Substitutions in a nanobody designed against a CRM domain-containing protein

The site on this CRM domain-containing protein from Bacillota posed a problem of mixed chemistry: a binder had to cover nonpolar side chains while satisfying the charged and polar groups between them. All structures and binding changes were computed, not measured in the laboratory.

Target sequence: MTLTGKQKRYLRSLMVTETAVIQIGKGSISDALVLQTKETLLAREVIKIKVQNNNDEDLEQLATELAEACDAHLVQIIGRNFVLYRRNSEKPKIVLPE

Starting nanobody sequence: QVQLVESGGGLVQAGGSLRLSCAASGRGVGFYDFAWFRRAPGKEREFVAAITASGDKTYYTDSVKGRFTISRDHAKNTVSLQMNSLRPEDTAVYYCAAKDRRNEVNVLFDSWGQGTRVTVSA

Folding the sequences together gives this model.
Amino acid sequence: MTLTGKQKRYLRSLMVTETAVIQIGKGSISDALVLQTKETLLAREVIKIKVQNNNDEDLEQLATELAEACDAHLVQIIGRNFVLYRRNSEKPKIVLPE
Amino acid sequence: QVQLVESGGGLVQAGGSLRLSCAASGRGVGFYDFAWFRRAPGKEREFVAAITASGDKTYYTDSVKGRFTISRDHAKNTVSLQMNSLRPEDTAVYYCAAKDRRNEVNVLFDSWGQGTRVTVSA
């Protein structure tokens, strides 16, 4: 499933006042981080993640890798934050626009 | 959970100003983030501005930055949107919306007003 621009704008509007619930430090992407991210997505469907200033990896590449590892969509990158979305097929909370 | 009533809409010439107000009532209003959304005819509702429950952070969509100011009055439980330098493309129904911050997993704006119409003539 690919998100349309309209769907991404909707998801971004939900996240405007939200803070990051996951931080990525020097350890970068680990199995523990992937599991934590999947569990958080299952509970919230859309989350904001911050890459700490001490991580010098390419932020777009890191965000893309984590999104793929979690079977999630990369919705937004802004500053040192990015937003992931994954529909909870059993208990969906977010209804995306068409 | 909270009730929202917008007011202050109307007809204004391009370049003019309007101040919208959103009266909030109900339990725990102080724990809610507030936002303004707008919907132009034939278009989907879009985000305009938001303010946190504490009032310490504000957010704006790019097309309104520098022209619109969101604020809240905790004593009166009101949220305002000061709209300056209005343009015809600002014509829309403006909606006040609120999100309860006490529910950590909730990302949805669950409370909505019925809207107030703003028309900006050329």

Numbering was sequential along each chain and followed no antibody scheme. The nanobody initially met the helical stretch from target Lys6 to Val16 largely through its framework, while CDR3 reached target Leu14, Glu18, Arg44 and Val46. Each mutant was made from, and compared with, the best design so far, called the template.

Asn106Pro replaced a CDR3 residue that only grazed target Glu18. The predicted consequence was much weaker binding. No reliable bound arrangement emerged. Since asparagine made so little contact, proline probably acted by restricting the loop backbone or removing its amide hydrogen.

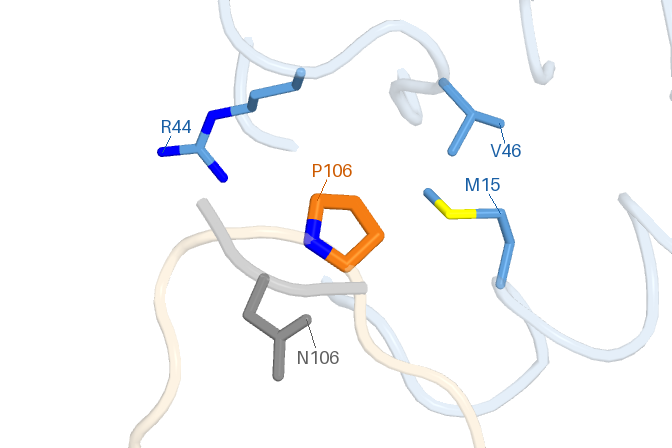
Asn106Pro, with the old side chain in gray, the new one in orange, and target Met15, Arg44 and Val46 in blue. In every panel, a dashed line is a polar contact in that particular model; only those that persist from model to model count as bonds in the text.

Phe109Thr removed a CDR3 ring in marginal contact with target Ser13. In the model, this mutant looked like a far worse binder than the template and could not be placed with confidence. The small threonine may have left a gap beside the target helix.

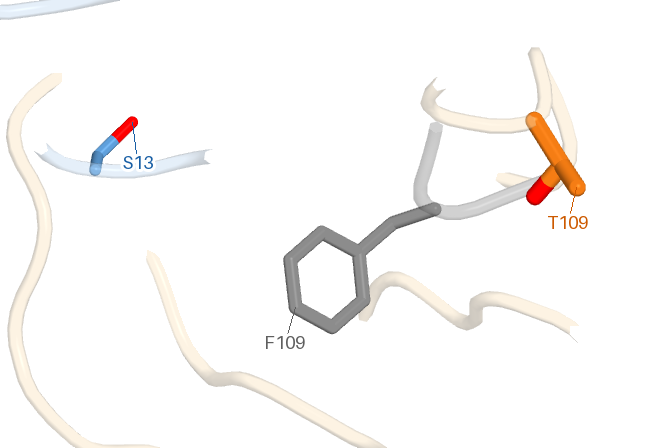
Phe109Thr beside target Ser13.

In CDR2, Ala50Lys lengthened a side chain that lightly brushed target Val16 and Thr17. Predicted binding strength shrank sharply, and the geometry of the complex became uncertain. A long, charged lysine probably could not fit where a methyl group had sat.

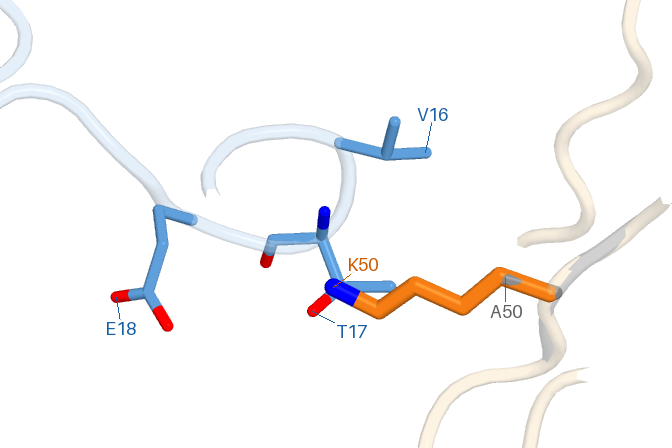
Ala50Lys overlaid on the template's pose, with target Val16, Thr17 and Glu18.

Tyr59Glu exchanged a CDR2 ring resting on target Val16 and Thr17 for an acidic group. Versus the template, the mutant was expected to be much the weaker binder. It had no well-defined binding mode, plausibly because a carboxylate was a poor cover for those residues' methyl groups.

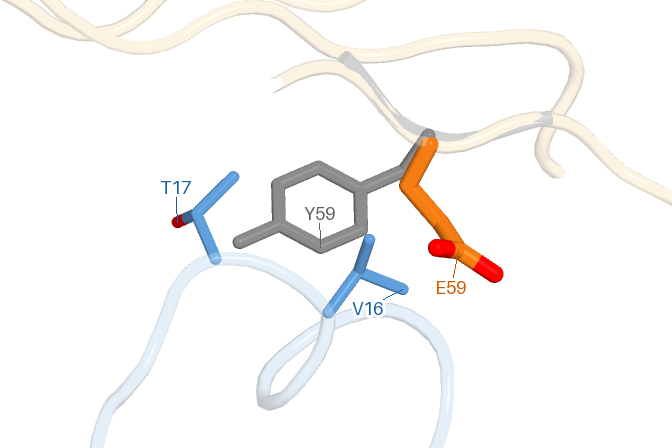
Tyr59Glu overlaid on the template's pose, with target Val16 and Thr17.

Tyr59Leu put an aliphatic side chain in place of the same ring over target Val16 and Thr17. The computed verdict was strongly detrimental, and no dependable complex was obtained. Hydrophobicity alone therefore seemed insufficient, suggesting that the flat shape of the ring mattered.

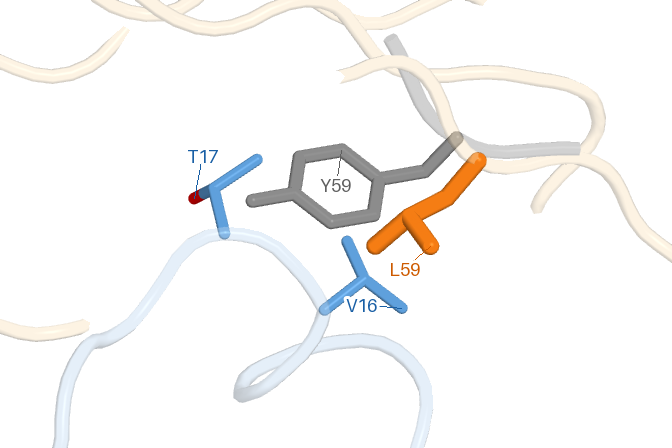
Tyr59Leu with target Val16 and Thr17.

Val105Asn introduced an amide where CDR3 lay against target Arg44. As a result, predicted binding improved. Asparagine kept the packing and added a hydrogen bond to that arginine, so it probably suited the charged neighbor better than valine had. This mutant became the template.

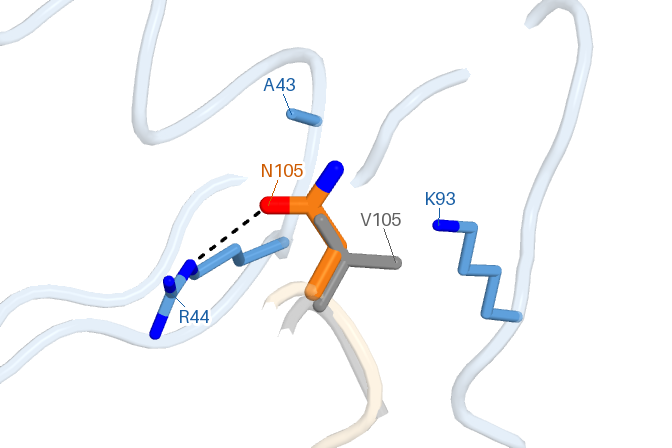
Val105Asn with target Ala43, Arg44 and Lys93.

Arg101Lys changed a CDR3 residue that formed a salt bridge with target Glu18. The modelled mutant looked like a better binder than the template and was carried forward. Lysine kept the bridge, while binder Asp33 lost its packing against target Thr17 and came near the like-charged target Glu18. These contacts did not explain the gain.

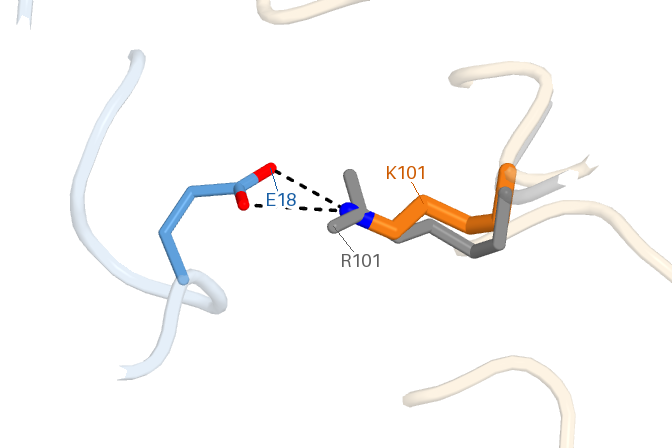
Arg101Lys beside target Glu18.

Phe109Trp enlarged a CDR3 ring that by now rested against target Leu14. Predicted binding strength grew. Tryptophan preserved that contact and formed a hydrogen bond to the backbone of target Ser13. The indole probably helped by combining a broad nonpolar face with an NH donor, which phenylalanine lacks. The substitution joined Val105Asn + Arg101Lys in the template.

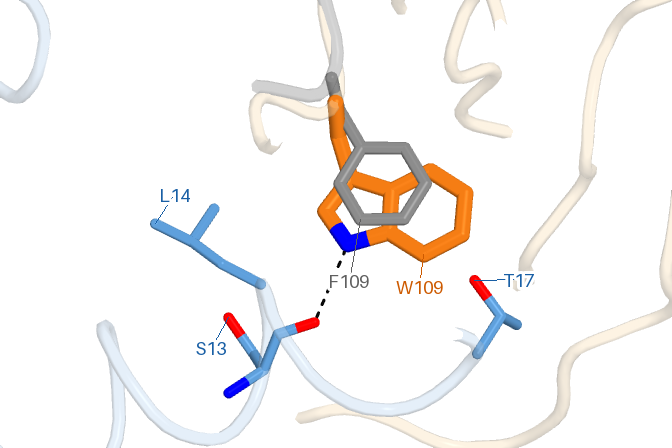
Phe109Trp with target Ser13, Leu14 and Thr17.

In CDR1, Asp33Thr replaced a residue that both touched and hydrogen-bonded to target Thr17. Versus the template, the mutant was predicted to be about as good a binder, and it was not kept. Threonine retained only the packing. Binder Lys99 gained a hydrogen bond to target Thr17, and binder Val107 traded target Ile94 for Leu14 and Met15. Binder Glu44 lost its packing with target Lys6, and binder Glu104 its backbone hydrogen bond to target Arg44. The gains and losses may have cancelled.

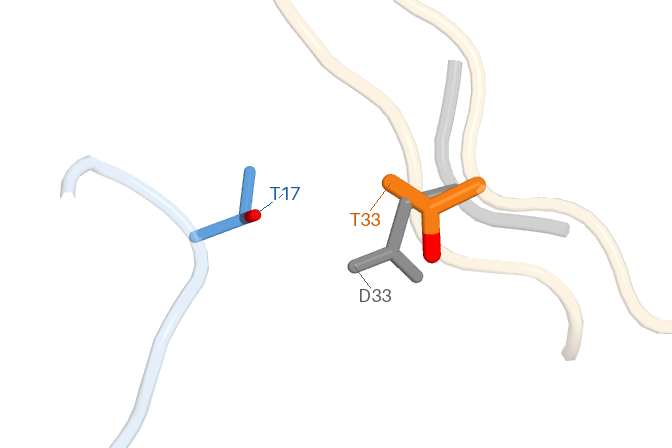
Asp33Thr beside target Thr17.

Ala50Thr added a branched side chain where CDR2 skimmed target Val16 and Thr17. The substitution was computed to be highly detrimental. Threonine packed against target Thr17, but binder Val107 lost contact with target Ile94. Even modest extra bulk here may have shifted the way the nanobody sat on the target.

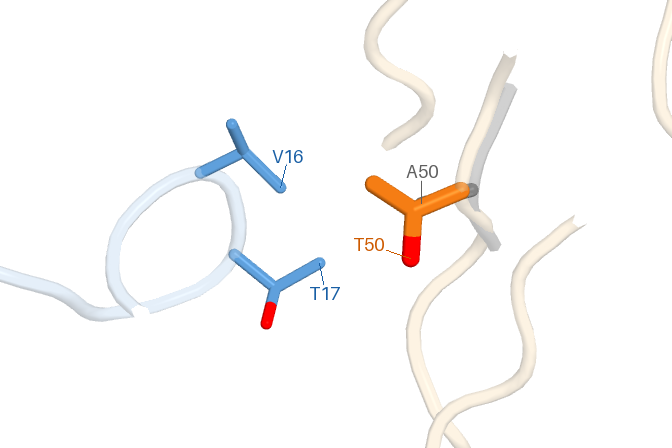
Ala50Thr with target Val16 and Thr17.

Val107Trp enlarged the CDR3 residue nestled against target Val46 and Ile94. Predicted binding worsened greatly in consequence. Tryptophan instead contacted target Met15, Glu18, Arg44 and Lys93 and hydrogen-bonded to the backbone of that arginine, against which binder Asn105 no longer packed. A compact nonpolar fit had apparently been exchanged for less suitable, mostly charged surroundings.

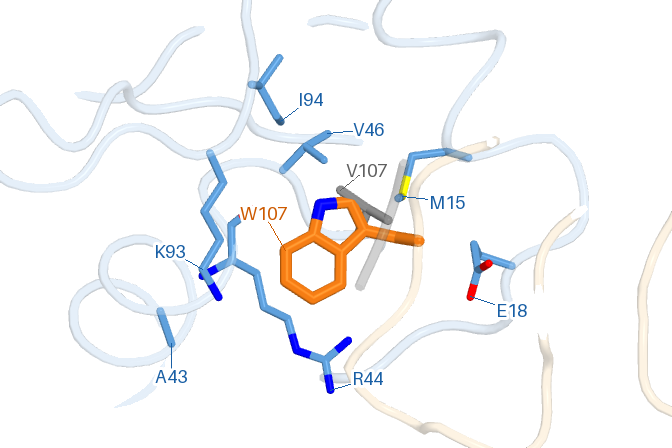
Val107Trp among target Met15, Glu18, Arg44, Val46, Lys93 and Ile94.

Trp109Tyr replaced the CDR3 indole that covered target Leu14 and bonded to the backbone of target Ser13. In the prediction, the mutant looked like a worse binder than the template. Tyrosine made only glancing contact with target Ser13, Leu14 and Thr17, and binder Val107 parted from target Ile94. The smaller ring probably could not supply the packing and the hydrogen bond together.

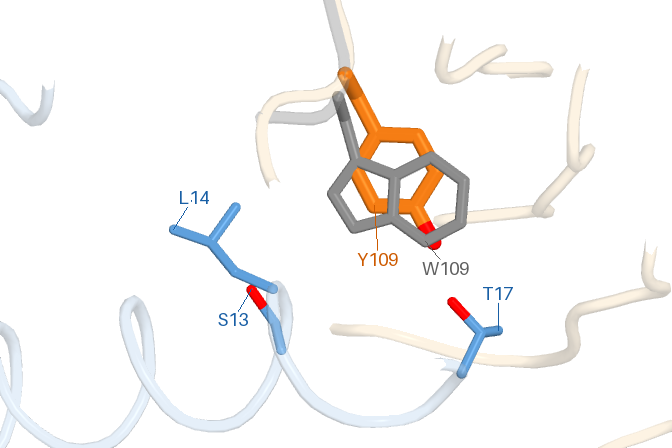
Trp109Tyr with target Ser13, Leu14 and Thr17.

Ala50Gln placed a neutral, flexible side chain at the CDR2 position just touching target Val16 and Thr17. Computed binding strength fell steeply, and the nanobody had no convincing placement. Because charged, branched and flexible replacements had all fared badly, limited space was the simplest explanation.

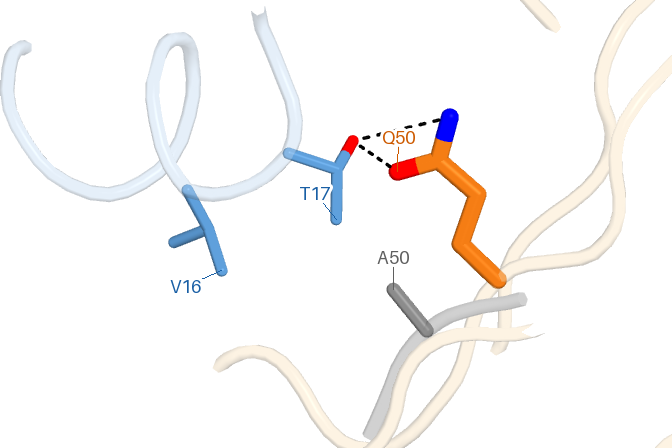
Ala50Gln with target Val16 and Thr17.

Trp109Met substituted a flexible nonpolar chain for the CDR3 ring engaging target Ser13 and Leu14. Against the template, the mutant was predicted to be by far the weaker binder, and its contacts could not be assigned reliably. Like threonine, methionine lacks a ring, which suggested that this position depended on a broad, rigid surface.

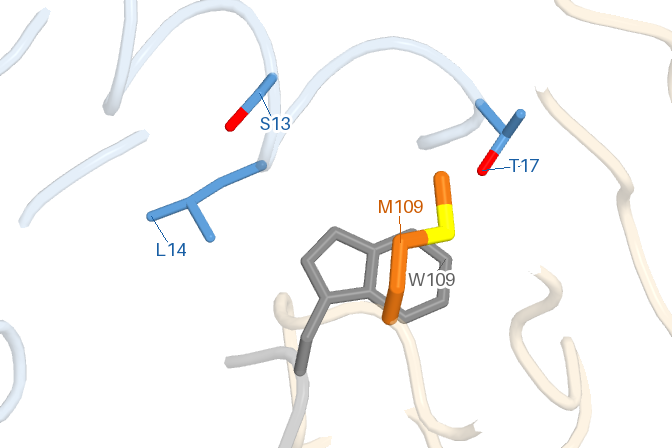
Trp109Met with target Ser13, Leu14 and Thr17.

Val107His brought a polar ring to the CDR3 contact with target Val46 and Ile94. The modelled effect was severely detrimental. Histidine lay against target Met15, Arg44 and Val46 and hydrogen-bonded to the backbone of the last, but it lost target Ile94. The new bond presumably did not repay the cost of fitting a larger, polar group there.

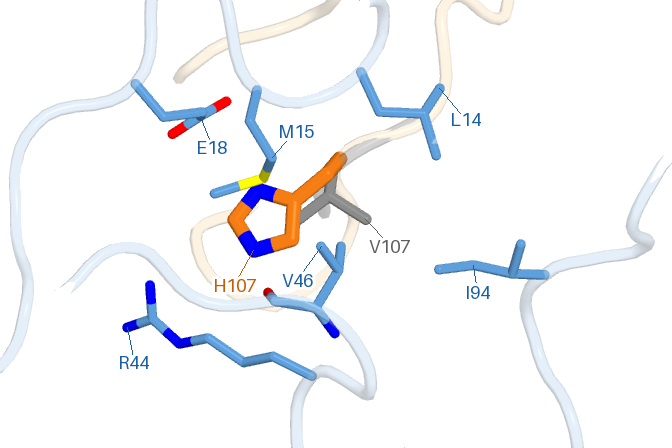
Val107His among target Leu14, Met15, Glu18, Arg44, Val46 and Ile94.

Val107Phe put a wholly nonpolar ring at the same contact with target Val46 and Ile94. The outcome was weaker predicted binding. Phenylalanine touched target Arg44 and Val46 but not Ile94, and binder Asn105 lost its packing against the arginine. The penalty was smaller than with histidine or tryptophan, consistent with a site that preferred both compactness and nonpolar character.

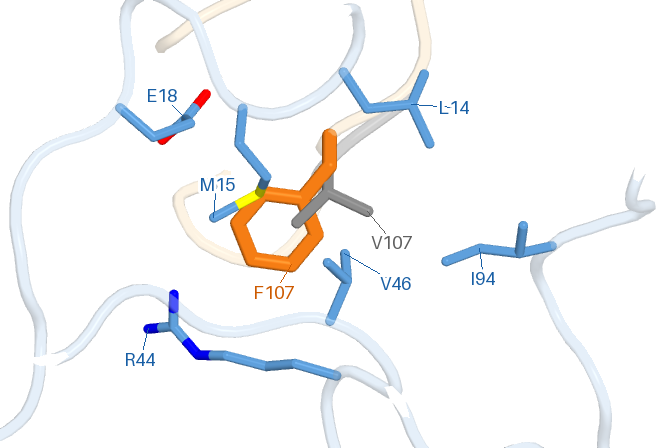
Val107Phe among target Leu14, Met15, Glu18, Arg44, Val46 and Ile94.

Glu104Gln neutralized a CDR3 residue whose backbone hydrogen-bonded to target Arg44. As modelled, the mutant looked like neither a better nor a worse binder than the template, which was retained. Glutamine made the same bond, and the charge was probably dispensable because the contact ran through the binder's main chain.

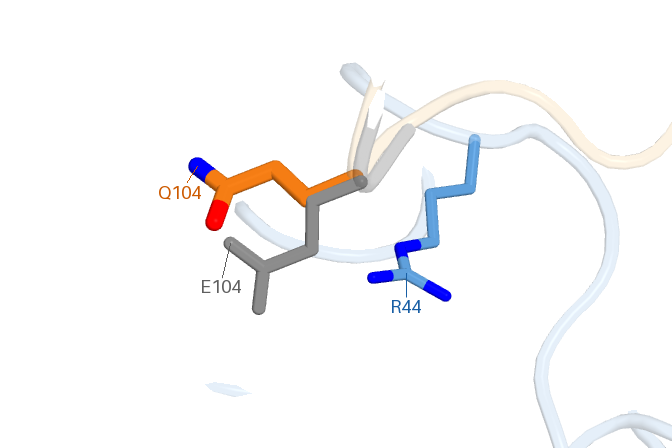
Glu104Gln beside target Arg44.

Lys99Thr shortened a CDR3 residue that formed a salt bridge with target Glu18 and a hydrogen bond to the backbone of target Leu14. Expected binding strength dropped sharply, leaving no trustworthy bound structure. Threonine lacked the charge for the bridge and was probably too short to reach the target backbone.

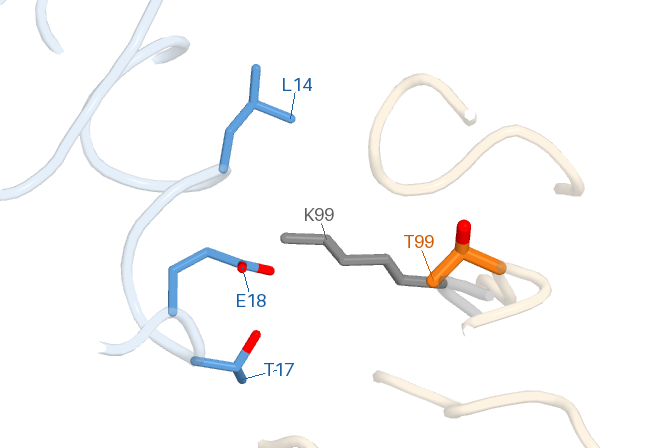
Lys99Thr with target Leu14, Thr17 and Glu18.

Tyr59His set a smaller ring at the CDR2 position covering target Val16 and Thr17. Versus the template, the mutant was predicted to bind about equally well, and it was not adopted. Histidine preserved both contacts and added a hydrogen bond to the backbone of target Val16. Set beside the glutamate and leucine results, this suggested that a flat aromatic ring was the important feature.

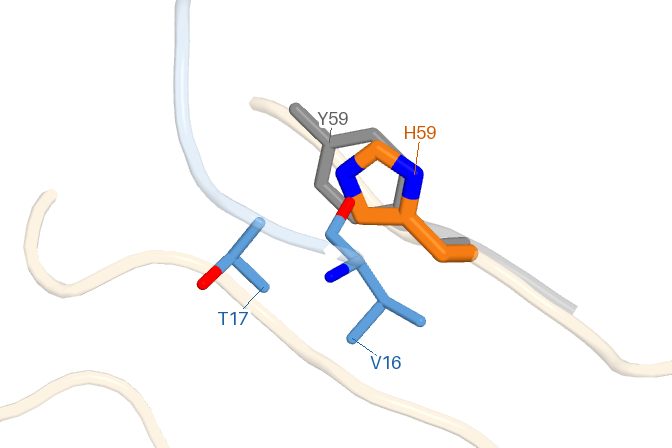
Tyr59His with target Val16 and Thr17.

The best design overall carried Val105Asn + Arg101Lys + Phe109Trp, all in CDR3. It was predicted to bind far better than the starting nanobody, and its interface was modelled with confidence.

Final nanobody sequence: QVQLVESGGGLVQAGGSLRLSCAASGRGVGFYDFAWFRRAPGKEREFVAAITASGDKTYYTDSVKGRFTISRDHAKNTVSLQMNSLRPEDTAVYYCAAKDKRNENNVLWDSWGQGTRVTVSA

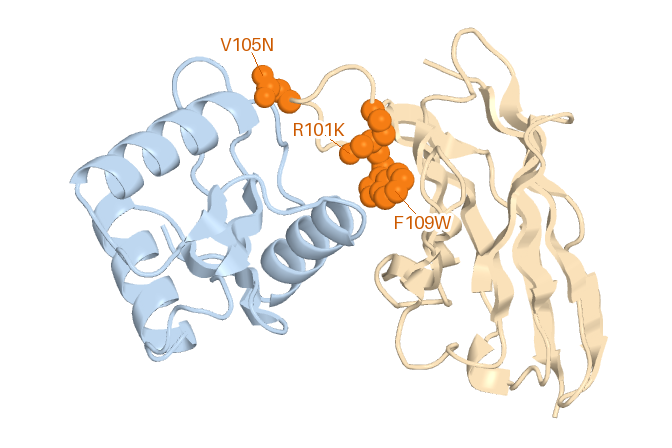
The final complex, with the target in pale blue, the binder in pale orange, and the side chains that differ from the start as orange spheres.

Taken together, the predictions favored a binder that fitted closely around target Ser13 to Glu18. Binder position 109 was best served by tryptophan, which covered target Leu14 and bonded to the backbone of target Ser13. Binder position 59 favored a ring, either tyrosine or histidine, over target Val16 and Thr17, with a small alanine at binder position 50 nearby. Lysines at binder positions 99 and 101 paired with target Glu18. The nanobody's Phe37, Glu44, Phe47 and Leu108 also contacted the helical region, but their importance was untested.

Elsewhere, the predictions favored a compact valine at binder position 107, against target Val46 and Ile94. They also preferred asparagine to valine at binder position 105, beside target Arg44, although its hydrogen bond was absent from the final model. The binder tolerated threonine at 33 and glutamine at 104, so neither negative charge appeared essential on its own. The binder changes to avoid, on these predictions, were added bulk at 50, rings at 107, nonaromatic residues at 59 or 109, proline at 106, and a short, uncharged side chain at 99.